User: How does a minibinder grip a largely helical patch of fungal thymidylate kinase, where oily side chains lie among polar and charged ones?

The target sequence: MSRGKLVVFEGLDRAGKSTQCQMLAEALQKDGMKVRHMRFPDRTTPIGQMINGYLSGQSEQDDHVIHLLFSANRWEAASSIQADITAGTTVIIDRYYYSGAVYSAAKNNPSLSLEWCRKPDEGLPRPDVCIFLDISAEEAAKRGGYGTEKYEKKEMQDRVRELFEVLMQRKEGEDLVRIDAGKGLEEVQNKIREEIDRSMERVDREKLPLRFMEEW

The starting binder: GEARKKEIKAEIRVLIKKIRAALKQILEGIAAGIKPDVFGVFAQLAEKYLKKAEKALKTDPSEVDLEKVKLKMQTGVHFFRKMIKLLKEIS

Advisor: It has to cover the oily groups without stranding polar ones away from water. Every structure and binding effect here is predicted, and none is measured.

User: Is the E89L mutant predicted to bind more weakly than the starting baseline, or more strongly?

Advisor: More weakly, most likely. Neither side chain at this helix 3 position touches the target steadily. Contacts shift elsewhere, with binder Val38 leaving target Val65, but they don't clearly explain the loss.

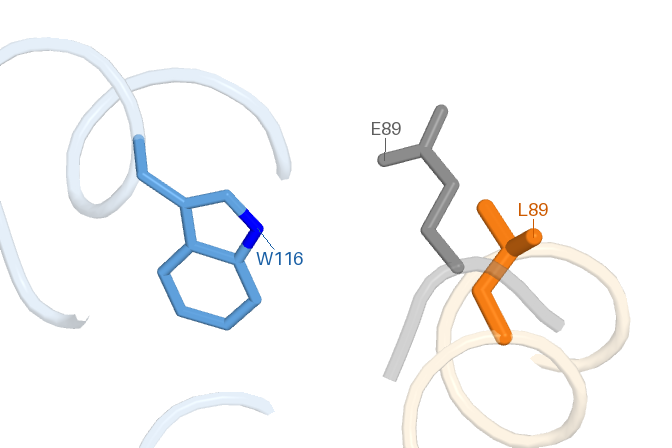
E89L near target Trp116, with the old side chain gray, the new one orange and the target blue. Only one of the repeated predictions is pictured each time, with dashes for its possible hydrogen bonds; only those that persist from model to model count as bonds in the text.

User: What would you expect L86Y to do?

Advisor: It is predicted to strengthen binding, so it joins the baseline. On helix 3, tyrosine meets the same target residues as leucine: Leu68, Lys119 and Pro120. Its broad ring may cover them more fully.

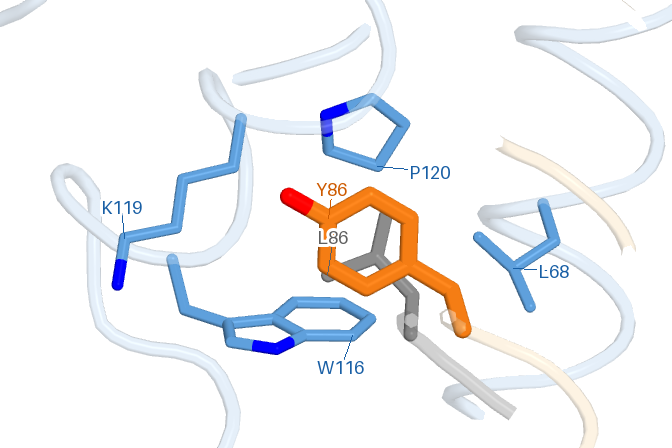
L86Y with target Leu68, Trp116, Lys119 and Pro120.

User: Any binding penalty from T75I/F79N?

Advisor: Yes, a large predicted penalty. On helix 3, threonine touches target Trp75 and Ser79, and phenylalanine target Ala72 and Trp75; the mutant cannot be placed reliably. Burying polar asparagine may be costly, though neither swap is isolated.

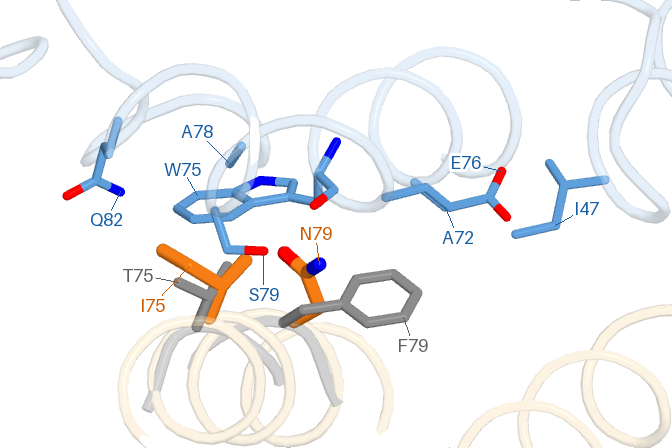
T75I/F79N laid onto the baseline pose, near target Ala72, Trp75 and Ser79.

User: What's the binding verdict on T75F?

Advisor: Indifferent: no real change is predicted, so threonine stays. Phenylalanine keeps target Trp75 and Ser79 and adds Ala78 and Gln82, but touching more surface need not improve predicted binding.

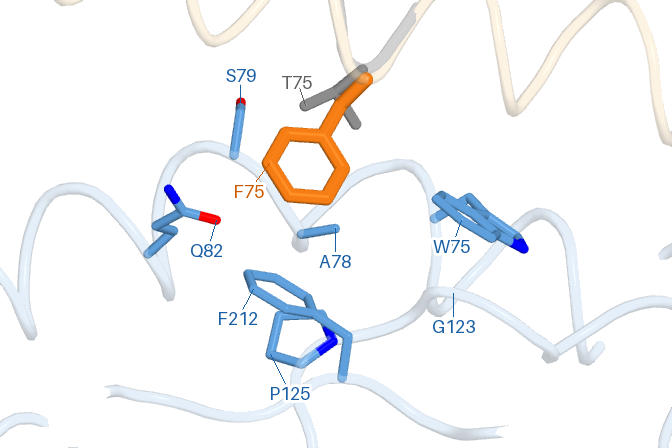
T75F with target Trp75, Ala78, Ser79 and Gln82.

User: Would K82M/I90L lose grip on the target?

Advisor: Yes, its modelled grip loosens sharply, leaving no dependable pose. On helix 3, lysine lies against target Trp75 and hydrogen-bonds to the backbone of target Lys119 and Glu122, while isoleucine touches target His64 and Val65. Methionine cannot donate those bonds, a plausible cause, although leucine's different shape may contribute.

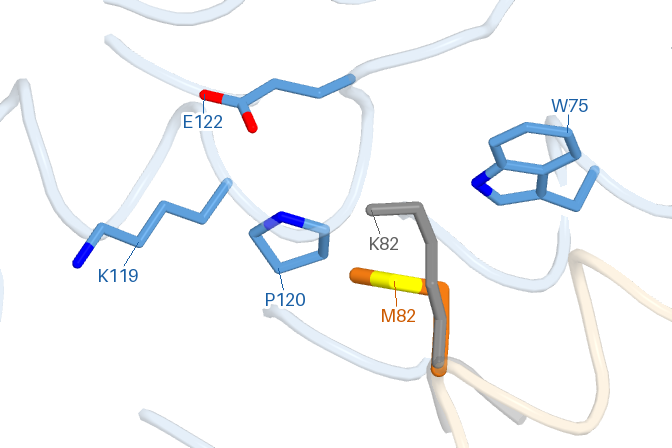
K82M laid onto the baseline pose, near target Trp75, Lys119 and Glu122.

User: Does F42Y/K82M weaken or strengthen the grip?

Advisor: It is predicted to weaken it greatly, and the bound arrangement becomes uncertain. Binder Phe42, on helix 2, meets target Ile47, Leu69 and Ala72, an oily setting for an added hydroxyl. Both mutants containing K82M fare badly, which casts suspicion on that swap without isolating it.

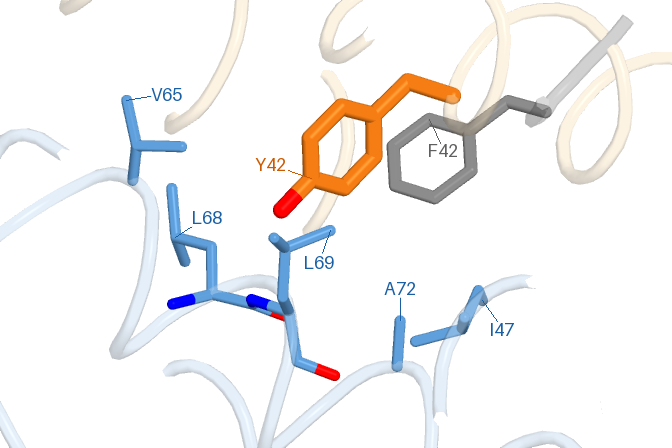
F42Y with target Ile47, Leu69 and Ala72.

User: Is L71A expected to bind more weakly than the baseline, or more strongly?

Advisor: Far more weakly, most likely. This helix 3 leucine rests on target Ser79, Gln82 and Ala83, and with alanine no convincing pose emerges. A methyl group presumably cannot fill that space.

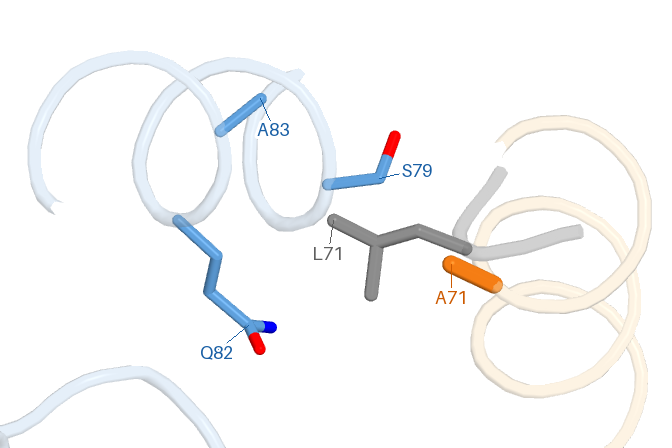
L71A with target Ser79, Gln82 and Ala83.

User: What do you expect from L71R?

Advisor: Much weaker binding is predicted. The pose moves, and arginine trades leucine's partners for target Phe212. Taken with alanine, this suggests that the position needs nonpolar bulk of the proper shape.

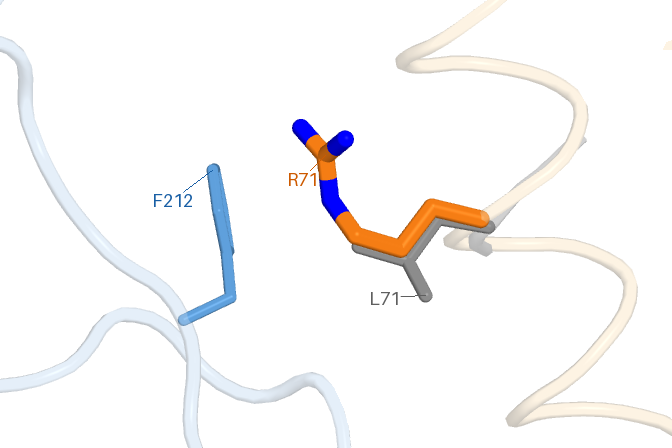
L71R near target Phe212, with the old binder laid onto the new pose.

User: Any penalty from K35W?

Advisor: Yes, a predicted penalty. This loop lysine leans on target Val65, whereas tryptophan finds no lasting partner, and other contacts rearrange. A flexible chain may fit here more easily than a rigid ring.

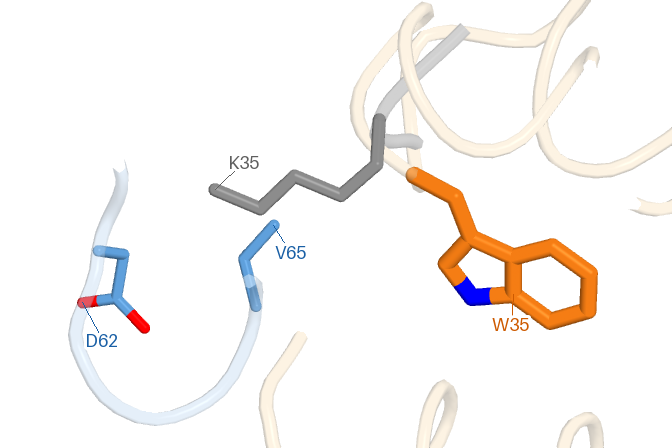
K35W with target Asp62 and Val65.

User: What's the verdict on F79M?

Advisor: Favorable: stronger predicted binding, and the baseline takes it. Methionine keeps phenylalanine's contacts with target Ala72 and Trp75, perhaps settling between them more comfortably because it bends. Elsewhere, binder Glu89 gains a hydrogen bond to target Trp116.

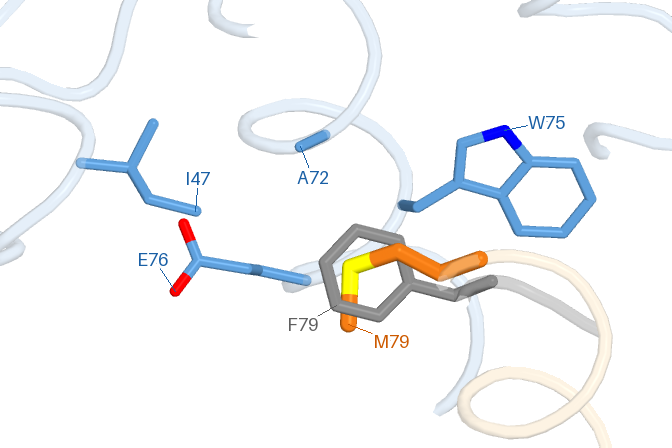
F79M with target Ile47, Ala72, Trp75 and Glu76.

User: If V41M/H78Y were made, would it lose grip?

Advisor: No, its expected grip stays about the same, and neither swap is kept. On helix 2, methionine adds target Ile47 to valine's contact with target Met50. On helix 3, tyrosine simply replaces histidine against target Trp75.

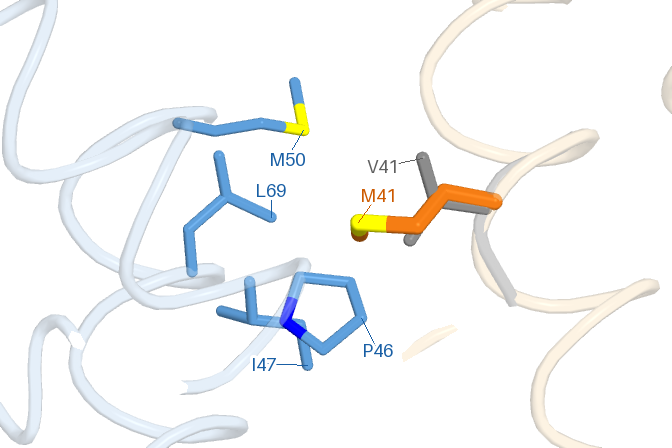
V41M with target Pro46, Ile47, Met50 and Leu69.

User: Does T75Y/H78I weaken or strengthen the grip?

Advisor: It strengthens the predicted grip, and both swaps enter the baseline. Where threonine touches target Ala78 and Ser79, tyrosine also reaches Trp75, Gln82 and Pro125, hydrogen-bonding to that glutamine. Isoleucine retains histidine's contact with target Trp75. Since T75F makes little difference, the hydroxyl is a tempting explanation, but H78I or the newer baseline could also matter.

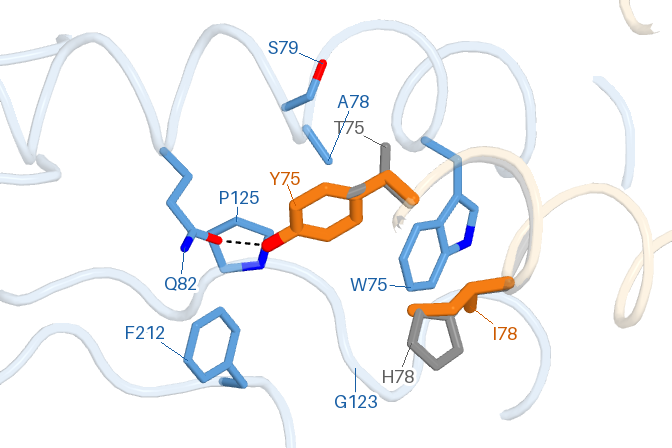
T75Y/H78I with target Trp75, Ala78, Ser79, Gln82 and Pro125.

User: Is F42V predicted to bind more weakly or more strongly?

Advisor: Probably neither; roughly equal, so phenylalanine stays. Valine gives up the ring's contacts with target Ile47, Leu69 and Ala72. Binder Val41 picks up target Pro46 and Ile47, which may compensate.

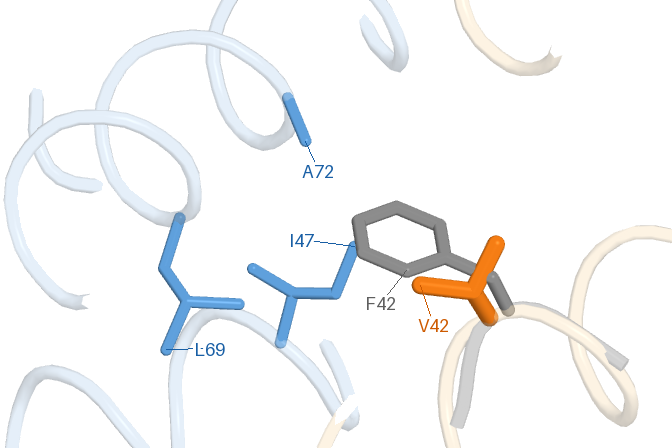
F42V with target Ile47, Leu69 and Ala72.

User: What would you expect M83E to do to binding, if anything?

Advisor: Probably nothing, and the baseline stands. Like methionine, glutamate at this helix 3 position touches target Leu68 and Ala72. It adds a modelled hydrogen bond to that alanine's backbone, possibly offsetting the cost of taking an acidic group out of water.

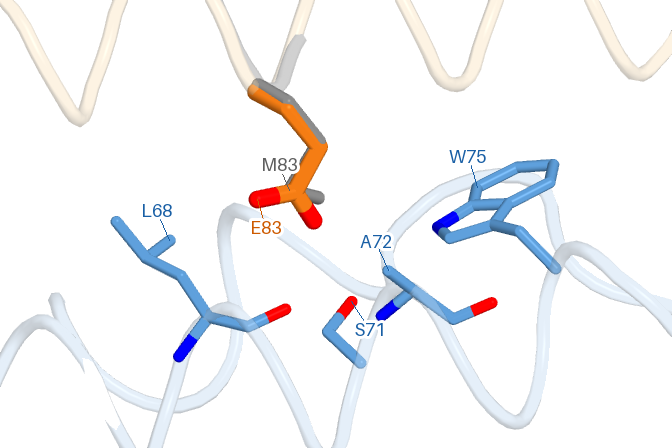
M83E with target Leu68, Ser71, Ala72 and Trp75.

User: Any binding penalty from Y86V/I90Q?

Advisor: Yes, a penalty is expected. Valine keeps target Leu68 and gains Trp116, but loses tyrosine's reach to Lys119 and Pro120. Glutamine hydrogen-bonds to target His64 while dropping isoleucine's contact with target Val65. Reduced nonpolar coverage at either position could be responsible.

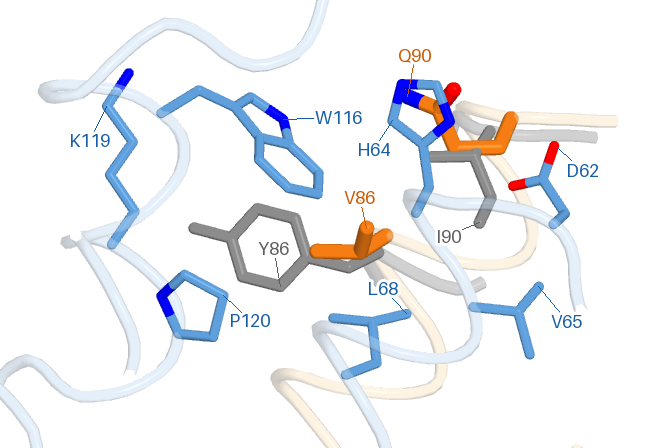
Y86V/I90Q with target His64, Val65, Leu68, Trp116, Lys119 and Pro120.

User: What's the verdict on L87F?

Advisor: Indifferent: no real predicted change, so it is not kept. On helix 3, phenylalanine adds target Val65 to leucine's contact with target Leu68. Helix 2 loses contacts with target Met50, Val65 and Leu69, perhaps cancelling any gain.

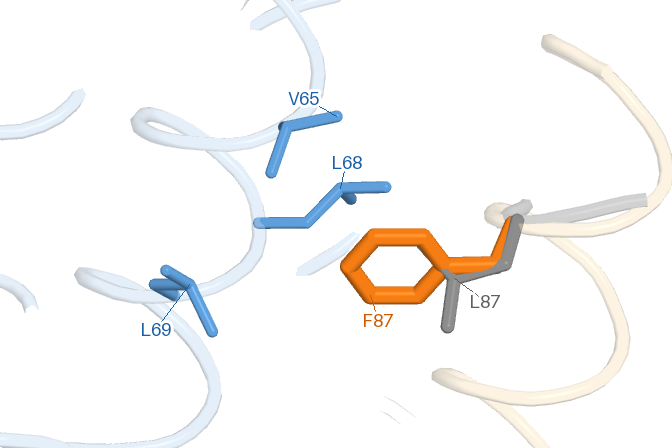
L87F with target Val65, Leu68 and Leu69.

User: Which design comes out best overall?

Advisor: The one carrying T75Y/H78I/F79M/L86Y, predicted to bind far better than the start.

Its sequence: GEARKKEIKAEIRVLIKKIRAALKQILEGIAAGIKPDVFGVFAQLAEKYLKKAEKALKTDPSEVDLEKVKLKMQYGVIMFRKMIKYLKEIS

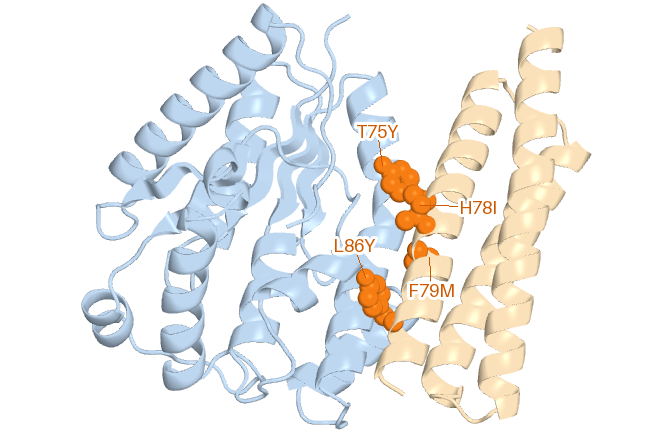
The final complex, with the target pale blue, the binder pale orange and the side chains that differ from the start as orange spheres.

User: So what does this target want from a binder?

Advisor: The predictions favor an interface carried by binder helix 3. Single swaps support leucine at 71 against target Ser79, Gln82 and Ala83, flexible methionine at 79 against target Ala72 and Trp75, and tyrosine at 86 over target Leu68, Lys119 and Pro120. Tyrosine at binder position 75 and isoleucine at 78 are favored as a pair. Paired swaps also suggest, less firmly, keeping binder Lys82 to bond with the target backbone and nonpolar Ile90 to cover target His64 and Val65.

Binder positions 42, 83 and 87 tolerate valine, glutamate and phenylalanine respectively, with no predicted benefit. The predictions discourage alanine or arginine at 71, tryptophan at 35 and leucine at 89, and more tentatively asparagine at 79 and valine at 86. Extra contacts alone are no reason to keep a swap.